# Substitutions in a nanobody against a lactoylglutathione lyase family enzyme

The target was a catechol 2,3-dioxygenase-like lactoylglutathione lyase family enzyme.

Target sequence: MNSESSTPHVTPRLDLIGIVTSDMAASLAFYRRLGLVFEAGSEEAPHVETTLPGGLRVAFDTEDTLRSFMPGWQPPADSGRLGLAFHCGTSAGVDAVYEELVAAGYRSELKPFDAPWGQRYAVVLDPDGNGADLFA

Starting nanobody, numbered sequentially along the chain: EVQLVESGGGVVQPGGSLRLSCVASRIEYKLSMVAWYRQTPGNQRDWLATIAKHGRTFYADSVKGRFTVSRDNAKNTVYLQMNSLRPEDTALYYCRDFKPDYWGQGTLVTVSS

Predicted starting complex, target first:
């Protein structure tokens, strides 16, 4: 037997998605409408997490929290290279969620339409301009 | 009025590759959700691929694995990379932006032996 030491092979797993928020209360209000669950009083916290089914976590940090370990951090001038997509169950569900978000004052990026790939599809922006895709 | 402009079409042998580009005619217009379609004579336009502003992609089964849609938002450009081309890929290729609903005039791709 060759005496090479056995090194465990590690495949990383995606465990947490972090979102930096300029306004914790505003961000939590938006994502609650999309089904994320946060404890009461989280709006005052500098760091908030929620765990999705399957164990993936979504975390929100205030800009001050981020700067506490990355001094000099500034929000990117052009964000939107990542997005979240939320399954709304049905085509009617896409439209209902979209209309509720727009009625609450959030910006529409793309009105609901029947996409050629077979989904009902829409896009709204969170309070920091991040896209949230709505689909079914 | 905004017009979309496709480019990069041409004649290529089977097994070859082409890269198509889609841009807007006005510099201030930002491409949003952009799709590629193709049309052969006597047929309706067939959807091929779509790319969202943040990069999420969708593909028709007929081109999955051979075609790749991509974008460079700094250049306000969407691309279609077509590999392993076959004679049946010969068509007029269009881009479409769903916001609000703009089409290009098309660029011809001919795959011939």
């Amino acid at each position: 037997m060759n005496s090479e030491s056995s090194t465990p092979h590690v495949t990383p797993r995606l465990d947490l998605i972090g979102i930096v928020t300029s306004d914790m209360a505003a961000s939590l209000a938006f994502y609650r409408r999309l089904g994320l669950v946060f404890e009461a009083g989280s709006e005052e916290a500098p760091h908030v997490e929620t765990t999705l089914p399957g164990g993936l976590r979504v975390a929100f940090d205030t800009e001050d929290t981020l700067r506490s370990f990355m001094p000099g951090w500034q929000p990117p001038a052009d964000s939107g290279r990542l997005g979240l997509a939320f399954h709304c169950g049905t085509s009617a569900g896409v439209d209902a969620v979209y209309e509720e978000l727009v009625a609450a004052g959030y910006r529409s990026e793309l009105k609901p339409f029947d996409a050629p790939w077979g989904q009902r599809y829409a896009v709204v922006l969170d309070p920091d301009g991040n896209g949230a895709d709505l689909f079914a | 009025e905004v017009q979309l402009v496709e480019s990069g079409g041409g004649v290529v042998q089977p097994g070859g590759s082409l890269r198509l580009s889609c841009v807007a005619s006005r510099i201030e217009y930002k491409l949003s959700m952009v799709a590629w379609y193709r049309q052969t004579p006597g047929n309706q336009r067939d959807w091929l691929a779509t790319i969202a502003k943040h990069g999420r992609t969708f593909y028709a089964d007929s081109v999955k694995g051979r075609f790749t849609v991509s974008r460079d938002n700094a250049k306000n450009t969407v691309y279609l990379q077509m590999n392993s081309l076959r004679p049946e890929d010969t068509a007029l290729y269009y881009c479409r932006d769903f916001k609000p609903d703009y089409w290009g005039q098309g660029t011809l791709v001919t795959v011939s032996s």

All structures and changes in binding below were computed, not measured.

## Design 1: His54 to Asn

The binder's His54, in CDR2, lay against the target's Leu82, Gly83 and Asp133 and hydrogen-bonded to that aspartate. With Asn in its place, the complex was predicted to be less stable, so the starting sequence remained the working design.

The variant could not be placed reliably on the target. A shorter amide may have failed to replace the ring's contacts while offering nothing in return.

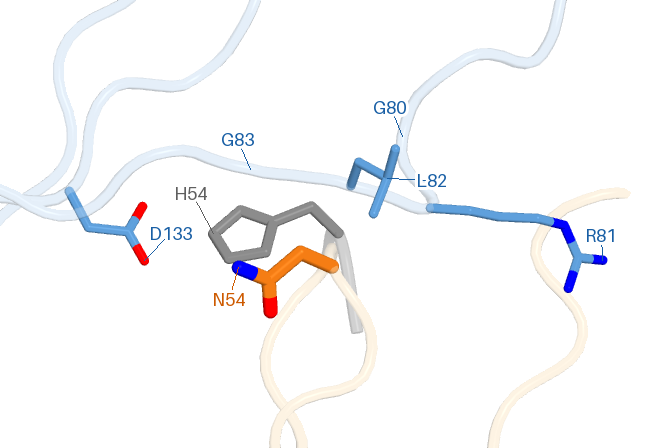
Binder His54 (gray) to Asn (orange), with target residues Gly80 through Gly83 and Asp133 in blue. Here and below, any dashes link polar atoms that lie close in one sampled model; only those that persist from model to model count as bonds in the text.

## Design 2: Phe58 to Tyr

Phe58, also in CDR2, rested on the target's Trp117 and Tyr121. Looking at Tyr here, the predicted binding verdict was unfavorable, and Phe stayed.

No dependable binding geometry emerged. Tyr adds only a hydroxyl, so extra length or polarity was perhaps unwelcome beside these aromatic rings.

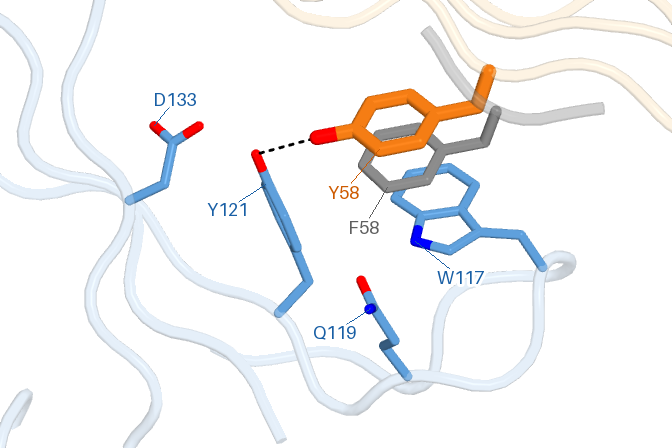
Binder Phe58 to Tyr, beside target Trp117, Gln119, Tyr121 and Asp133.

## Design 3: His54 to Asp, Gly55 to Tyr and Pro100 to Asp

The binder's His54 hydrogen-bonded to target Asp133, whereas Gly55 in CDR2 and Pro100 in CDR3 had no consistent contacts. Here's what the three substitutions did: they raised predicted affinity greatly, and all entered the working design.

The new Tyr55 leaned on target Arg81, Asp54 only grazed the target's loop from Gly80 to Gly83, and Asp100 found no regular partner. The binder's Arg56 lost its hydrogen bond to target Tyr121 and now formed a salt bridge with Asp133. That pairing and the added aromatic packing may have helped, but no substitution could be credited separately.

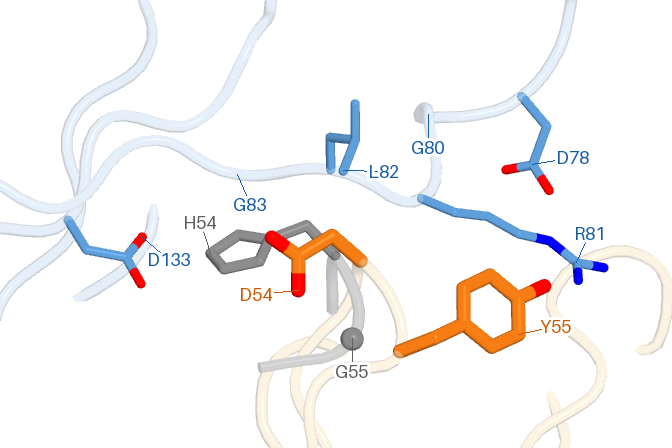
Binder His54 to Asp and Gly55 to Tyr, with target Asp78, Gly80 through Gly83 and Asp133.

## Design 4: Tyr55 to Gln

The binder's Tyr55 lay against target Arg81. The computed binding call for Gln was a loss relative to the working design, which kept Tyr.

Gln only brushed the arginine. A flat ring probably offered that long side chain a better surface than a flexible amide did.

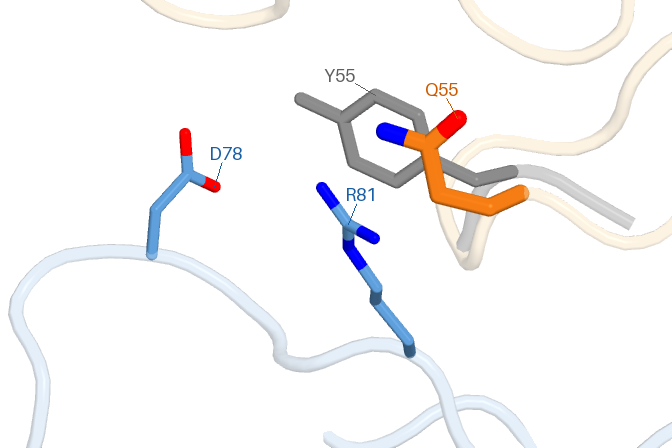
Binder Tyr55 to Gln, near target Asp78 and Arg81.

## Design 5: Arg56 to Gly

Arg56 in CDR2 supplied the salt bridge to target Asp133. Once the binder acquired Gly there, the modelled complex was far less stable, and Arg was retained.

The variant's position on the target was uncertain. Gly removes the charged side chain and loosens the backbone, and either effect could have contributed.

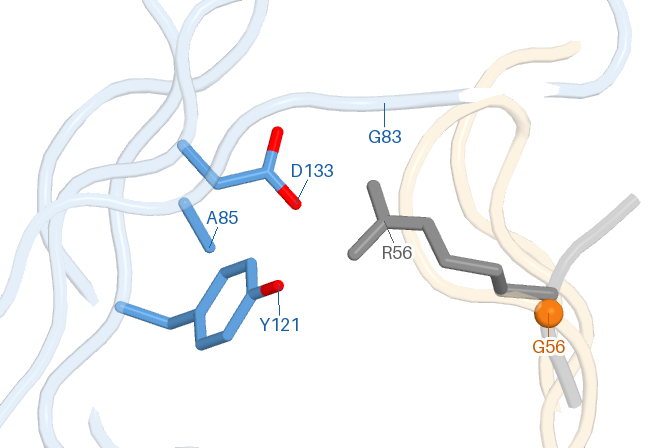
Binder Arg56 to Gly, overlaid on the earlier pose, with target Gly83, Ala85, Tyr121 and Asp133.

## Design 6: Ser32 to Leu, Tyr55 to Asp and Phe58 to Tyr

Ser32 in CDR1 hydrogen-bonded to target Glu109, while the binder's Tyr55 and Phe58 touched target Arg81 and Trp117, respectively. For this combination, the predicted verdict was strongly unfavorable, and nothing was kept.

There was no trustworthy pose to inspect. Leu cannot replace a hydroxyl's hydrogen bond, Asp lacks a ring, and Tyr58 had already fared poorly alone, so several costs may have accumulated.

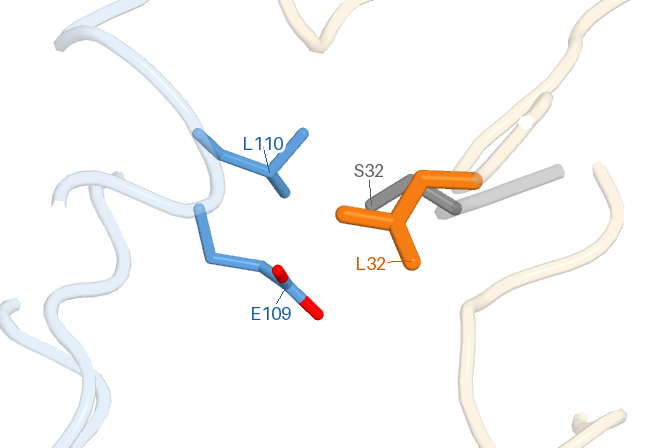
Binder Ser32 to Leu, beside target Glu109 and Leu110.

## Design 7: Tyr55 to Arg, Arg56 to Asn and Phe98 to Tyr

The binder's Tyr55 touched target Arg81, its Arg56 paired with target Asp133, and Phe98 in CDR3 nestled against the target's Phe113, Pro116 and Trp117. Together, these substitutions lowered predicted affinity sharply and were discarded.

The new Arg55 formed a salt bridge with target Asp78 but sat near the target's positively charged Arg81, and Asn56 had no lasting contact. Tyr98 kept the old ring's partners and added target Leu110, which the binder's Lys99 stopped touching. Given design 5, losing Arg56 was a plausible cause, perhaps compounded by charge repulsion.

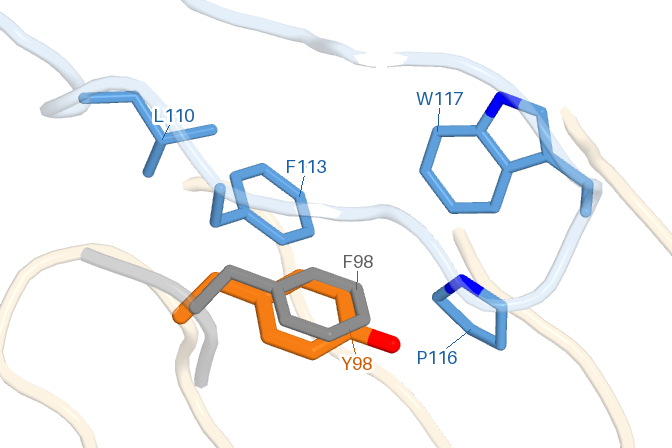
Binder Phe98 to Tyr, among target Leu110, Phe113, Pro116 and Trp117.

## Design 8: Lys53 to Glu, Tyr55 to Asp and Phe58 to Tyr

In CDR2, Lys53 formed a salt bridge with target Glu109, while Tyr55 and Phe58 met the target's Arg81 and Trp117. The predicted binding call was a large loss, leaving the working design unchanged.

No convincing arrangement of the complex was found. Reversing the lysine's charge probably repelled target Glu109, although design 6 shared the other two substitutions and also did badly.

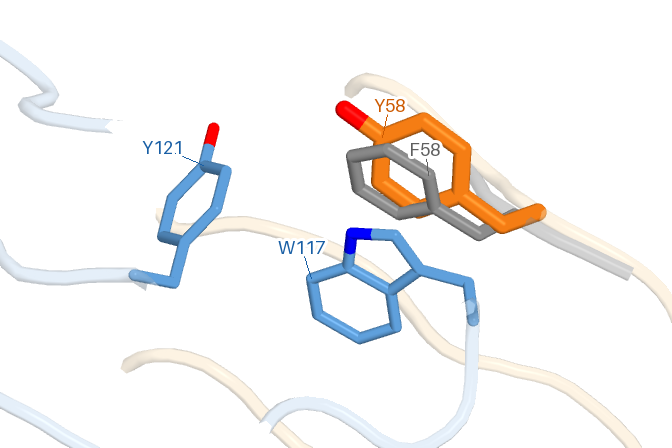
Binder Phe58 to Tyr, overlaid on the earlier pose, with target Trp117 and Tyr121.

## Design 9: Phe58 to Ile

The binder's Phe58 sat against target Trp117. With Ile there, the complex was predicted to be more stable, and this became the working design.

Ile touched the same tryptophan, so the contacts alone did not explain the gain. A compact, branched hydrocarbon may have fitted better than either Phe or Tyr.

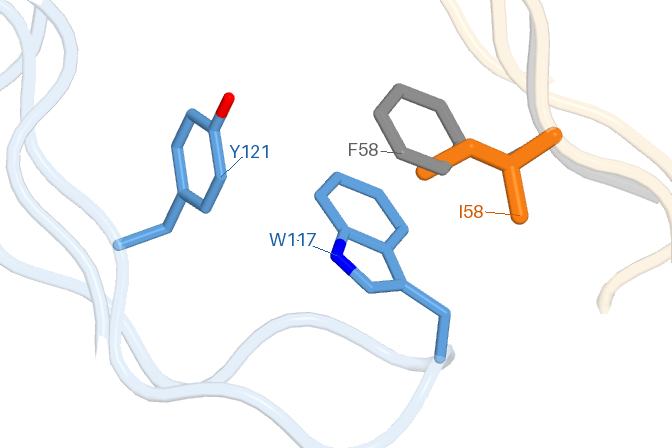
Binder Phe58 to Ile, beside target Trp117 and Tyr121.

## Design 10: Ser32 to Thr, Lys53 to Met and Tyr55 to Gly

The binder's Ser32 and Lys53 both engaged target Glu109, while its Tyr55 now only skimmed the target's loop from Asp78 to Arg81. Taking the substitutions together, the computed binding verdict was very unfavorable, and none was carried forward.

The variant's contacts could not be assigned with confidence. Met removes a positive charge, Thr adds a methyl beside the hydroxyl, and Gly makes a loop more flexible. A weaker hold on target Glu109 was one possible explanation.

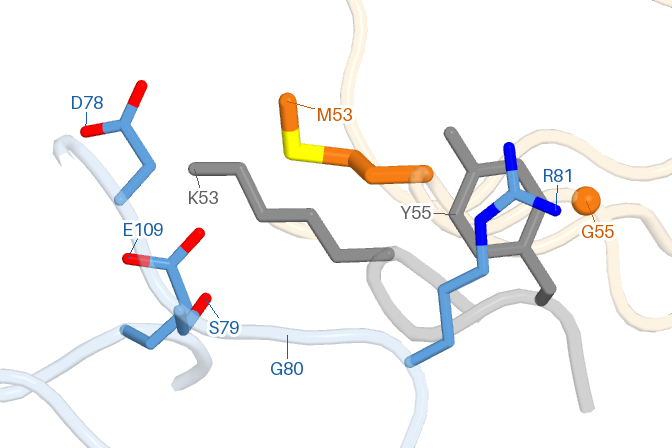
Binder Lys53 to Met and Tyr55 to Gly, with target Asp78 through Arg81 and Glu109.

## Design 11: Ser32 to Phe

The binder's small Ser32 made a hydrogen bond to target Glu109. Here's what Phe did: it cut predicted affinity substantially, so Ser stayed.

The ring contacted the target's Glu109, Leu110 and Val123, but the hydrogen bond disappeared, as did the salt bridge from binder Lys53. The added packing apparently could not repay the loss of polar partners around a charged group.

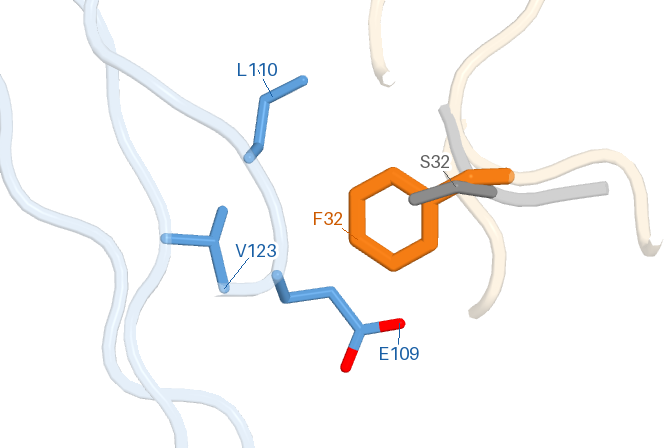
Binder Ser32 to Phe, near target Glu109, Leu110 and Val123.

## Design 12: Thr50 to Ser

Thr50 in CDR2 lay against target Trp117. The predicted binding call for Ser was essentially no change, and the working design kept Thr.

Ser still reached the tryptophan, suggesting that the threonine's methyl group contributed little.

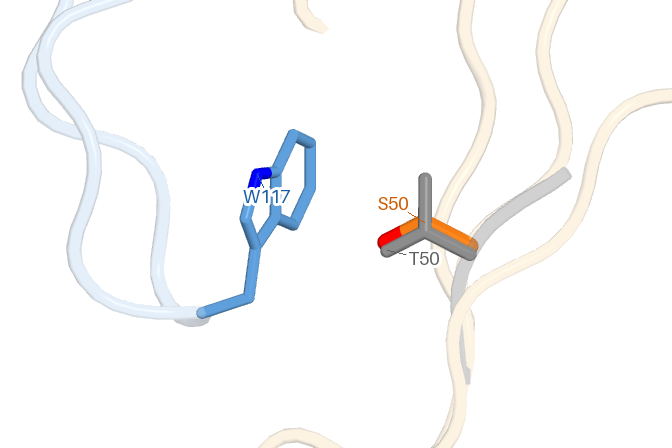
Binder Thr50 to Ser, next to target Trp117.

## Design 13: Ser32 to Leu, Asp54 to Ser and Tyr55 to Ile

The binder's Ser32 hydrogen-bonded to target Glu109, while its Asp54 and Tyr55 lightly touched the target's loop between Asp78 and Gly83. With all three replaced, the complex was expected to be much less stable, and the variant was dropped.

The new Leu32 pressed against target Glu109 and Leu110 without the hydrogen bond, Ser54 just reached target Gly80, and Ile55 had no persistent contact. Binder Arg56 regained its hydrogen bond to target Tyr121, but binder Lys99 left target Leu110. Hydrophobic bulk at position 32 probably hurt, as in design 11, though the CDR2 changes may have shared the blame.

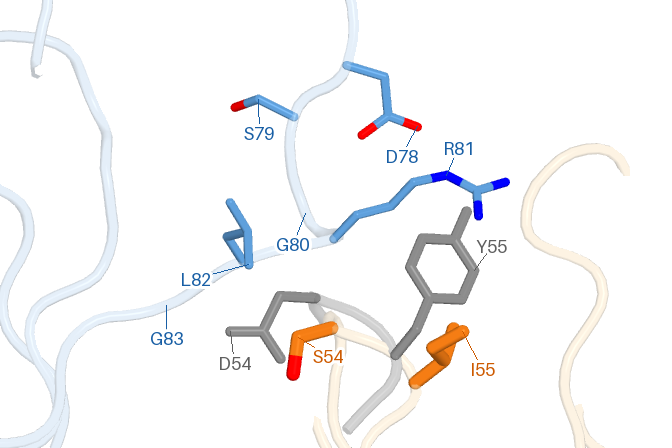
Binder Asp54 to Ser and Tyr55 to Ile, along target Asp78 through Gly83.

## Design 14: Thr50 to Tyr

The binder's Thr50 touched target Trp117. Looking at Tyr in this position, the modelled binding verdict was heavily unfavorable, and Thr remained.

The binder settled into no clear pose. Since Ser was tolerated, the likely problem was too little room for a large ring.

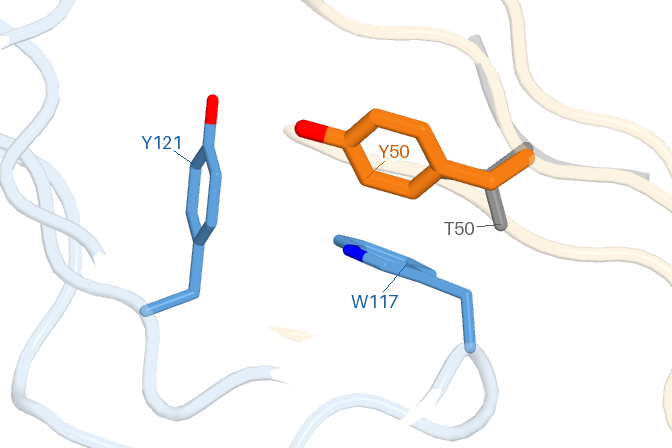
Binder Thr50 to Tyr, beside target Trp117 and Tyr121.

## Design 15: Phe98 to Trp

Phe98 in CDR3 contacted the target's Phe113, Pro116 and Trp117. Putting Trp there lowered predicted affinity, so Phe was kept.

Trp met the same residues, but binder Lys99 lost its contact with target Leu110, as it had in the design containing Tyr98. A larger ring may have disturbed its neighbor.

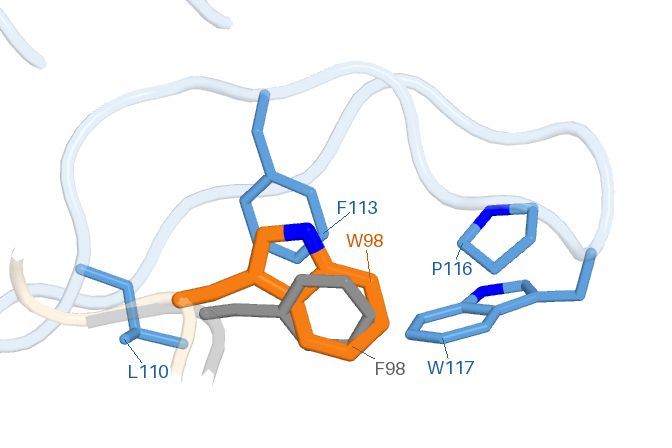
Binder Phe98 to Trp, among target Leu110, Phe113, Pro116 and Trp117.

## The best design and what the predictions favored

Design 9 was the best overall, with far better predicted binding than the start and a confidently modelled interface. It carried His54 to Asp, Gly55 to Tyr, Phe58 to Ile and Pro100 to Asp.

Final sequence: EVQLVESGGGVVQPGGSLRLSCVASRIEYKLSMVAWYRQTPGNQRDWLATIAKDYRTIYADSVKGRFTVSRDNAKNTVYLQMNSLRPEDTALYYCRDFKDDYWGQGTLVTVSS

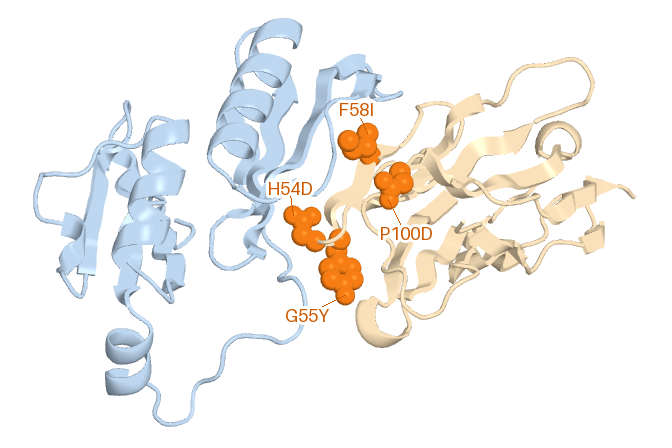
The final complex, with the target in pale blue, the binder in pale orange and side chains differing from the start as orange spheres.

The predictions favored closely fitted, mostly hydrophobic packing around the target's Trp117. On the binder, that meant small Thr or Ser at 50, Ile over an aromatic at 58, and Phe at 98. The binder's Met33 and Trp47 also lined this patch but were never varied.

They also favored polar partners for the target's acids: binder Arg56 for Asp133, and binder Ser32 and Lys53 for Glu109, although Lys53 was never changed alone. Beside target Arg81, Tyr was preferred to Gln at binder position 55. The separate value of the binder's Asp54 and Asp100 remained unknown.

The changes to avoid, by these predictions, were bulky side chains at binder positions 32 and 50, Tyr at 58, a larger ring at 98, and removal of the positive charges facing the target's Glu109 and Asp133.